Biochemist: Which surface of the target, the bacterial addiction module toxin RelE, does this nanobody cover? Both chains are numbered sequentially, without an antibody scheme.

Target: MGYKLDFSEESLSKLESLGQSDAKRLRQIFMKILSLRRNPFPSDSKKLQNFNYKGLSGYRADQGEYRIIYAVDEDNKQVLIGKILNRNEDYKELKR

Starting nanobody: QVQLVESGGGLVQPGGSLRLSCAASGFNIRKAMMNWVRQPPGKGLEWVSAISIKGDNTYYADSVEGRFTIIRDNDKKMVYLQMTSLKTEDTAVYYCARVIARTSDDDSNPFDPEGQGTQVTVSS

Co-folded model of the target and the binder:
């Protein structure tokens, strides 16, 4: 049983720009996102406190220096990819 | 209904060539990053190749770089994978897949429809 993927406009734009600047990392990120279809809670995932995406709890998982921010909609069996950030980027929305 | 229909697989000898086709319908291919993924026998999906939305950039897994070429034809709604110098480790079922943002409030459109795939067998 697998989850369907859903990509935000922001995450798609990031995938496009990352392909231009760091194509090898794009491959690794895409493979990581594909793995979330089978298991949205890998051992490196962490639940985000004070994070809300489309009314759902948020999670993060890392791939190299990049962090995938996503939500899991268990009722509809979807993984909602919200952001892909460099690990050093500021998470202003985390306080909210 | 989103559909991705793969074809062009077959049995080839090592060193051979094949061209896979993916016919896309039911979504705006011009808004999608298109991909090939494969499932080797007894293993999970492996990412193979991607092509940017505009088609100006192509990306490949290390194991296929220099041997495979991804091509898109937005007018015909087709994606291709030109494979050369095939190796036995390329044996797999190949699927095309889309990465597309949800751009509307229509929750009935799945992002990730699954085609039947096309079998590539590389054997001497």
């Amino acid at each position: 049983m697998g989850y369907k993927l859903d990509f935000s406009e922001e995450s798609l734009s990031k995938l496009e720009s990352l392909g231009q600047s760091d194509a090898k990392r794009l491959r690794q990120i895409f493979m990581k996102i594909l793995s979330l279809r089978r298991n949205p809670f890998p051992s490196d995932s962490k639940k985000l406190q004070n994070f809300n995406y489309k009314g759902l709890s948020g999670y993060r998982a890392d791939q190299g220096e990049y962090r995938i921010i996503y939500a899991v909609d268990e009722d509809n069996k979807q993984v909602l990819i919200g952001k892909i950030l460099n690990r050093n980027e500021d998470y202003k929305e985390l306080k909210r | 209904q989103v559909q991705l229909v793969e074809s062009g697989g077959g049995l080839v000898q090592p060193g051979g060539s094949l061209r896979l086709s993916c016919a896309a319908s039911g979504f705006n291919i011009r808004k999608a990053m298109m991909n090939w993924v494969r499932q080797p026998p007894g293993k999970g999906l492996e990412w193979v190749s991607a092509i940017s939305i505009k088609g100006d950039n192509t990306y490949y897994a290390d194991s296929v770089e220099g041997r495979f070429t991804i091509i898109r034809d937005n007018d015909k709604k087709m994606v291709y994978l030109q494979m050369t110098s095939l190796k036995t480790e390329d044996t797999a079922v190949y699927y095309c897949a889309r990465v597309i943002a949800r751009t509307s409030d229509d929750d009935s459109n799945p992002f990730d429809p699954e085609g039947q795939g096309t079998q590539v067998t590389v054997s001497s």

Structural biologist: It covers a helical face and a neighbouring strand near RelE's N-terminus. The structures and binding effects here are all computed predictions, not measurements. Each variant is compared with the template, the best design so far.

Biochemist: What does S52G/N57S do in the nanobody's CDR2?

Structural biologist: Predicted binding is about the same, so the template stays. S52 only grazes target E16, and glycine makes no lasting contact. Position 57 brushes target Q20 either way, so there seems little to lose.

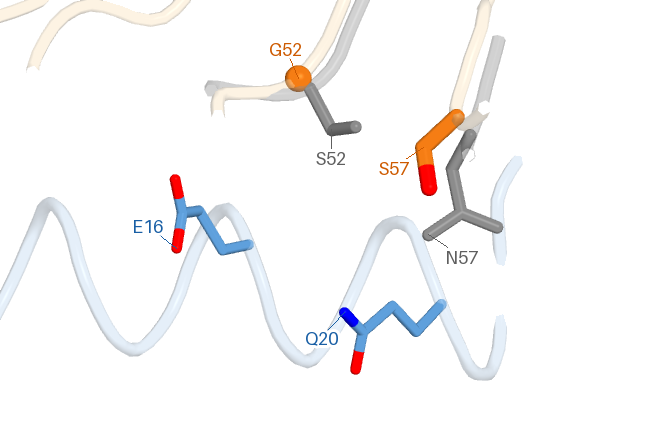
N57S and S52G near target E16 and Q20, with old side chains gray, new ones orange and target residues blue. The close-ups each come from a single predicted structure, whose polar contacts are dashed; a bond that most other predictions lack is treated as absent in the text.

Biochemist: And Y59V/R102Q, just past CDR2 and within CDR3?

Structural biologist: It underperforms in silico. Y59 lies against target G19, A23 and L26, while R102 forms a salt bridge with target D6. Lost bulk or charge could matter, but the variant cannot be placed reliably.

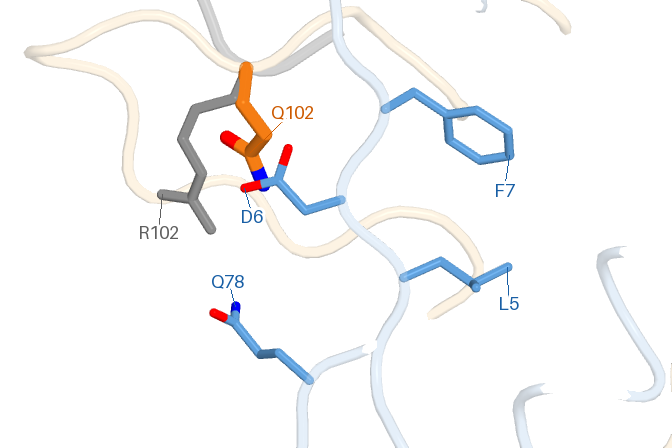
R102Q with target L5, D6 and F7.

Biochemist: How does I53N/D112E fare, with one replacement in each loop?

Structural biologist: Predicted binding is weaker. I53 touches target L12 and E16, and D112 pairs with target R37. Added polarity or a longer acid might disturb these contacts, though the new pose is uncertain.

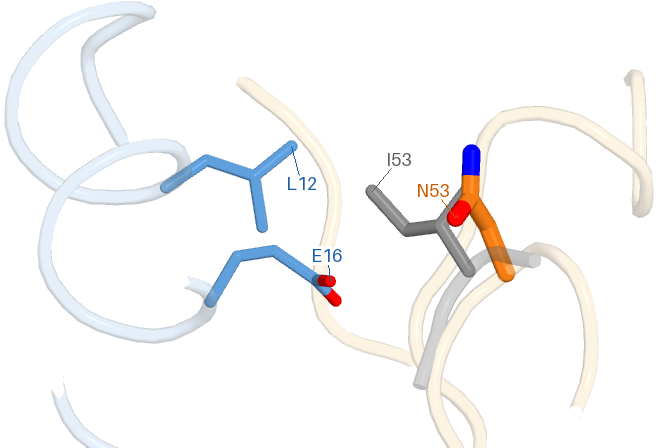
I53N overlaid on the template's pose, with target L12 and E16.

Biochemist: What about A101P/D107S/P110N, all in CDR3?

Structural biologist: The modelled interface improves, and this becomes the template. P101 keeps alanine's contact with target E9 and also reaches L12. Neither D107 nor P110 has a steady partner, whereas S107 skims the target strand and N110 hydrogen-bonds to its backbone at L5. The loop appears better seated, but no single replacement can take the credit.

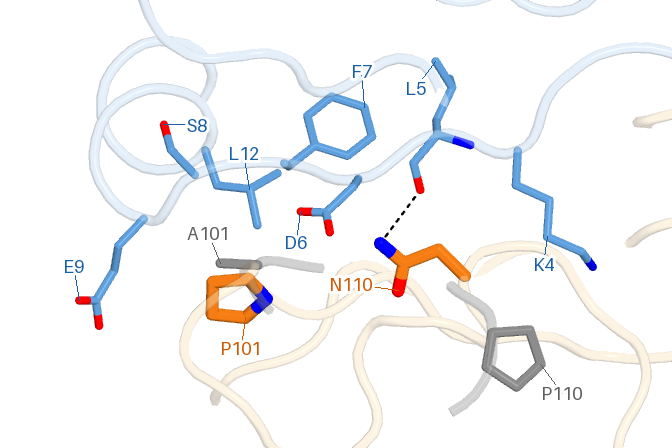
A101P and P110N along target K4 to E9 and L12.

Biochemist: Then P101L/F111L, in the same loop?

Structural biologist: The modelled interface deteriorates. L101 keeps proline's partners. L111 still touches target L5, F7 and L34 but trades R37 for F30, and the nanobody's R102 loses its backbone hydrogen bond to target F7. Either replacement may unsettle the strand pairing.

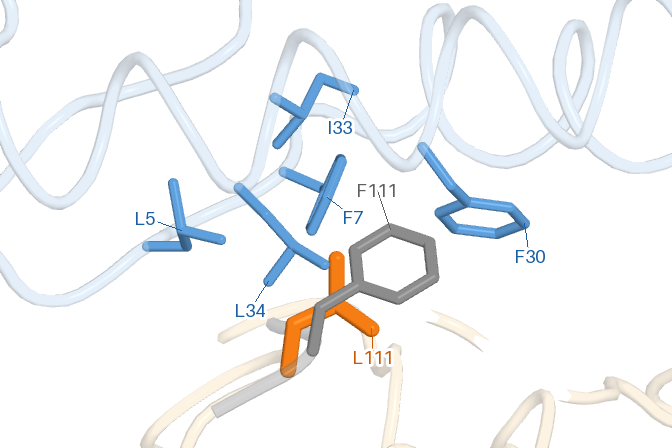
F111L with target L5, F7, F30 and L34, the old binder overlaid on the new pose.

Biochemist: Back in CDR2, what comes of S52G/I53V?

Structural biologist: Predicted binding weakens. Position 52 still grazes target E16. V53 keeps the backbone hydrogen bond to E16 without isoleucine's packing, and the nanobody's K54 loses its own bond there. Smaller residues may cradle that glutamate less well.

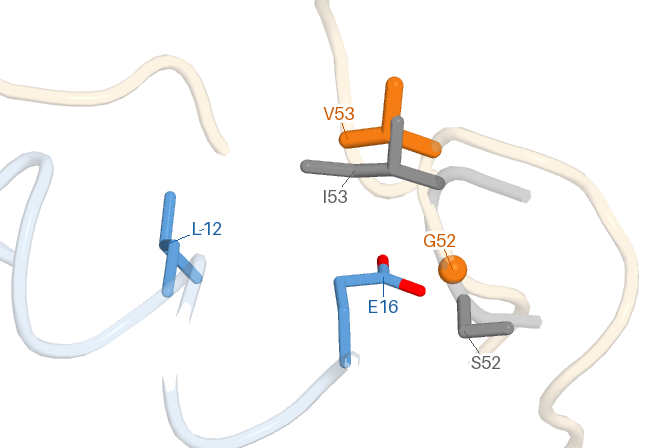
I53V and S52G beside target L12 and E16.

Biochemist: And S52T/N57F/Y59R?

Structural biologist: It comes out level in silico and is not kept. T52 presses against target E16, and position 57 exchanges target G19 and L26 for Q20. R59 hydrogen-bonds to the target backbone at G19 and Q20, but gives up tyrosine's current contacts with R27 and F30. Gains and losses plausibly cancel.

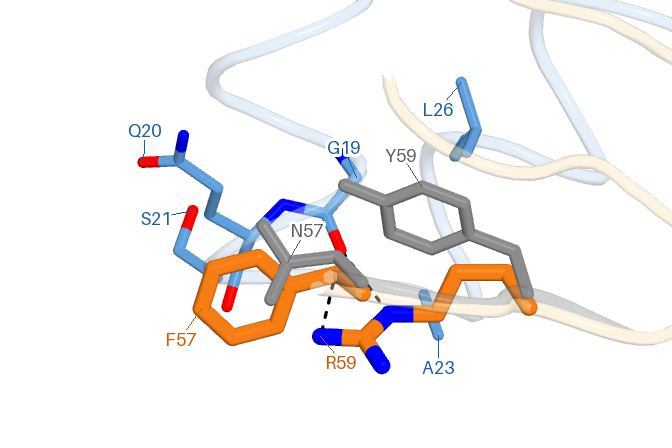
Y59R and N57F with target G19, Q20 and L26, the old binder overlaid on the new pose.

Biochemist: What happens with P101A/R102Y?

Structural biologist: Predicted binding hardly changes, and the template stands. A101 loses target L12. Y102 forfeits the salt bridge but still touches target D6 and keeps the backbone bond to F7, suggesting that the positive charge is dispensable.

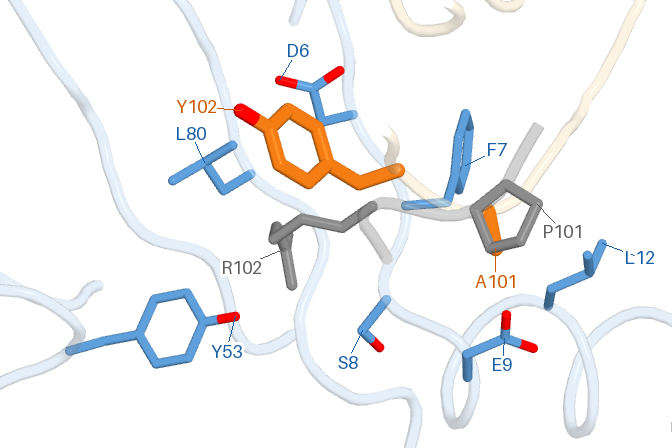
R102Y and P101A with target D6, F7, E9 and L12.

Biochemist: And F111N alone?

Structural biologist: Predicted binding is far weaker, with no dependable pose. F111 sits among target L5, F7, L34 and R37, a largely hydrophobic patch that a small polar amide probably cannot cover.

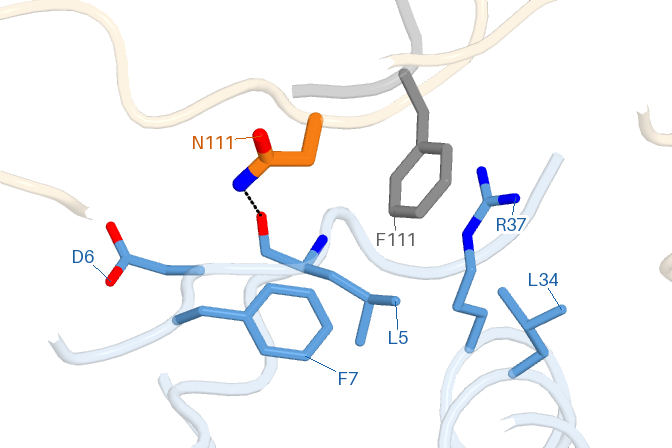
F111N with target L5, F7, L34 and R37.

Biochemist: How about N57G/R102F?

Structural biologist: This one underperforms in silico. N57 rests on target G19 and L26, and R102 makes polar bonds to target D6, F7 and I81. Glycine may loosen CDR2, and phenylalanine's ring lacks a polar group, but the pose is too uncertain to assign blame.

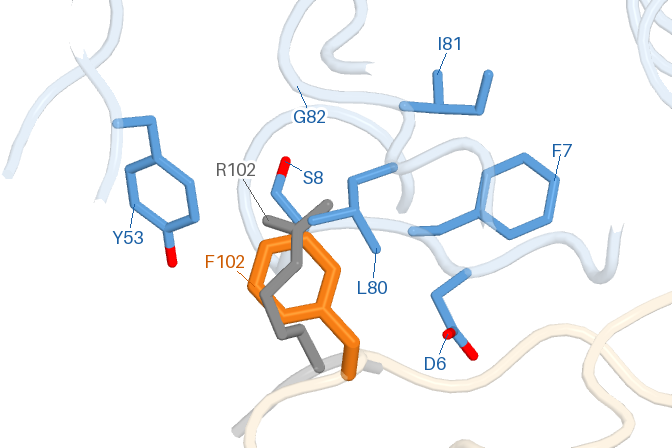
R102F with target D6, F7, Y53 and I81.

Biochemist: What of N57R/R102S/D112E?

Structural biologist: The modelled interface deteriorates sharply, leaving no trustworthy pose. Serine cannot reproduce arginine's salt bridge to target D6. The other replacements could disturb N57's packing and D112's salt bridge, now with target K4.

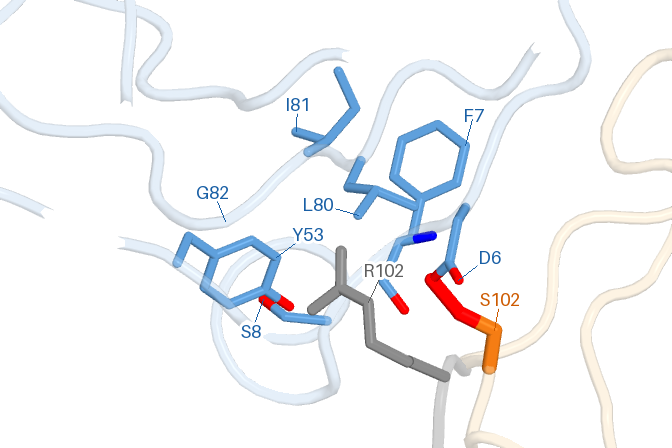
R102S with target D6, F7 and S8.

Biochemist: And Y59H by itself?

Structural biologist: Predicted binding is weaker. Tyrosine spans target L26, R27 and F30, whereas histidine reaches G19 and L26. The smaller, more polar ring apparently suits this helical face less well.

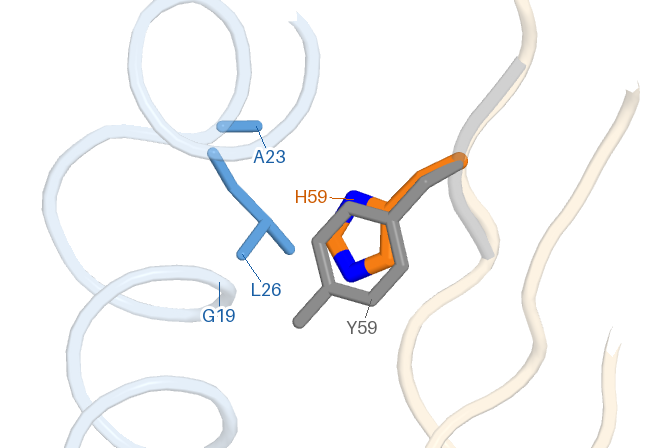
Y59H with target G19, A23 and L26, the old binder overlaid on the new pose.

Biochemist: Where does N57V/V99Q/T103F land?

Structural biologist: It underperforms badly in silico. The template's N57 touches target G19 and L26, V99 touches target F7, and T103 has no steady partner. A polar glutamine beside F7 could be costly, but without a reliable pose the contacts cannot settle it.

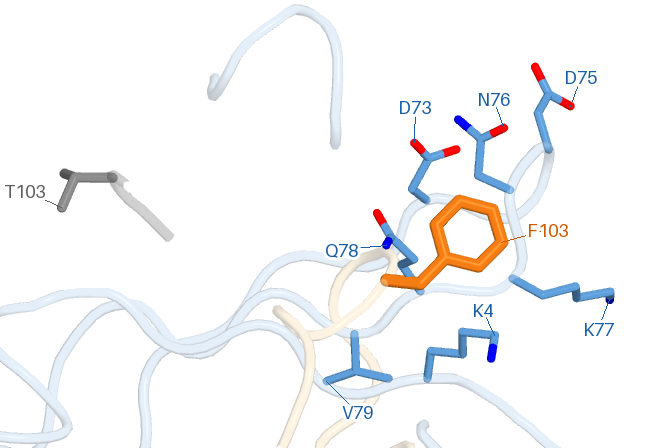
T103F overlaid on the template's pose, near target K4 and Q78.

Biochemist: What does N110Y do?

Structural biologist: Predicted binding becomes much weaker. N110 hydrogen-bonds to the backbone of target L5, and tyrosine is probably too bulky to substitute, although its placement is unresolved.

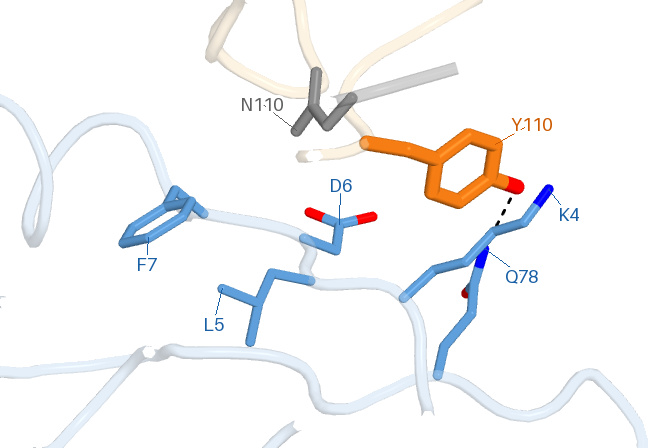
N110Y with target K4, L5 and D6.

Biochemist: And I53N, this time alone?

Structural biologist: The modelled interface deteriorates. Isoleucine packs against target E16 and bonds to it through the backbone, while asparagine merely brushes it. The nanobody's K54 and N110 also lose hydrogen bonds, so the disturbance seems to spread.

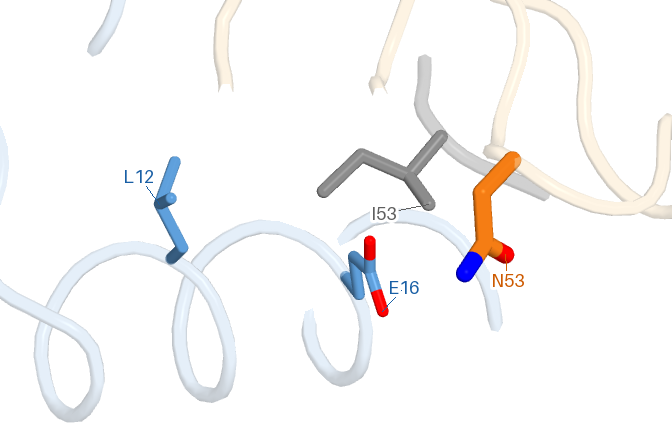
I53N beside target L12 and E16.

Biochemist: How does Y59I compare?

Structural biologist: It outperforms the template in silico by a wide margin and replaces it. Isoleucine touches the same target residues, L26, R27 and F30, and the nanobody's N57 gains a hydrogen bond to the backbone of target G19. A compact hydrophobic side chain may let CDR2 settle better, though these contacts hardly explain so large a gain.

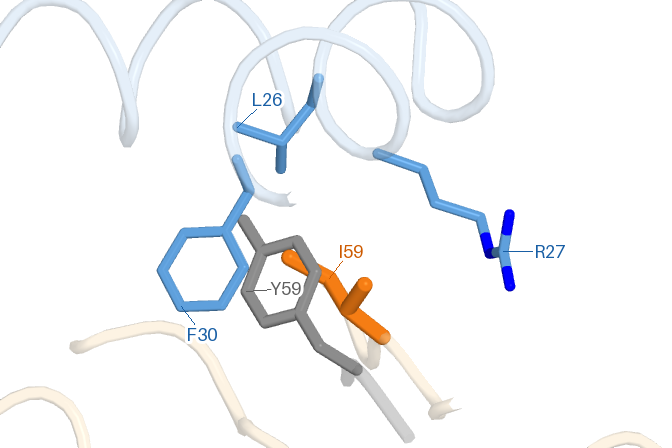
Y59I against target L26, R27 and F30.

Biochemist: And D56R/R102Y, in CDR2 and CDR3?

Structural biologist: Predicted binding is stronger, and both are kept. D56 sits near the like charge of target E16, whereas R56 packs against E16, makes a backbone hydrogen bond to it and also bonds to the backbone of target S17. R102 likewise lies near the positive target K54. Y102 gives up the salt bridge, retains contact with target D6, F7 and L80, and adds target Y53. Relieving repulsion at either site may help.

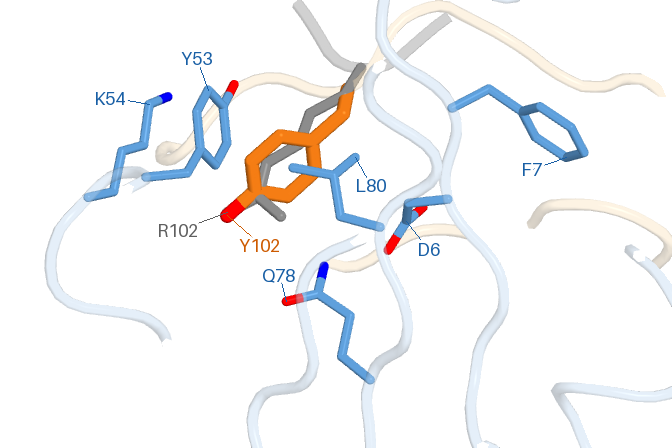
R102Y with target D6, F7, Y53, K54 and L80.

Biochemist: Which design is best overall?

Structural biologist: That one, carrying D56R/Y59I/A101P/R102Y/D107S/P110N. Its interface is confidently modelled, and its predicted binding is far stronger than at the start.

Final nanobody: QVQLVESGGGLVQPGGSLRLSCAASGFNIRKAMMNWVRQPPGKGLEWVSAISIKGRNTIYADSVEGRFTIIRDNDKKMVYLQMTSLKTEDTAVYYCARVIPYTSDDSSNNFDPEGQGTQVTVSS

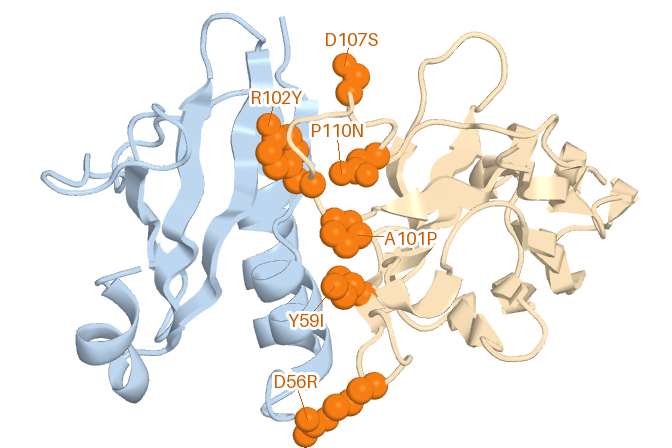
The final complex, with the target pale blue, the binder pale orange and side chains that differ from the start as orange spheres.

Biochemist: So what does RelE want from a binder?

Structural biologist: The predictions favor hydrophobic cover for target L5, F7, L26, F30 and L34, supplied by the nanobody's M33, W47, I59, V99 and F111. Isoleucine does best among the residues tried at 59, and phenylalanine at 111.

Around that core, they favor hydrogen bonds involving the backbone. CDR2 wraps target E16, with a hydrophobic I53 and with R56 in place of an acid. CDR3 follows the target strand, using the backbone of position 102, where arginine or tyrosine fits, and a small polar N110. P101 and R56 look useful, though each arrives with other replacements.

The models argue against asparagine at 53 or 111, histidine at 59 and a bulky ring at 110, and more tentatively against like charges facing target E16 or K54.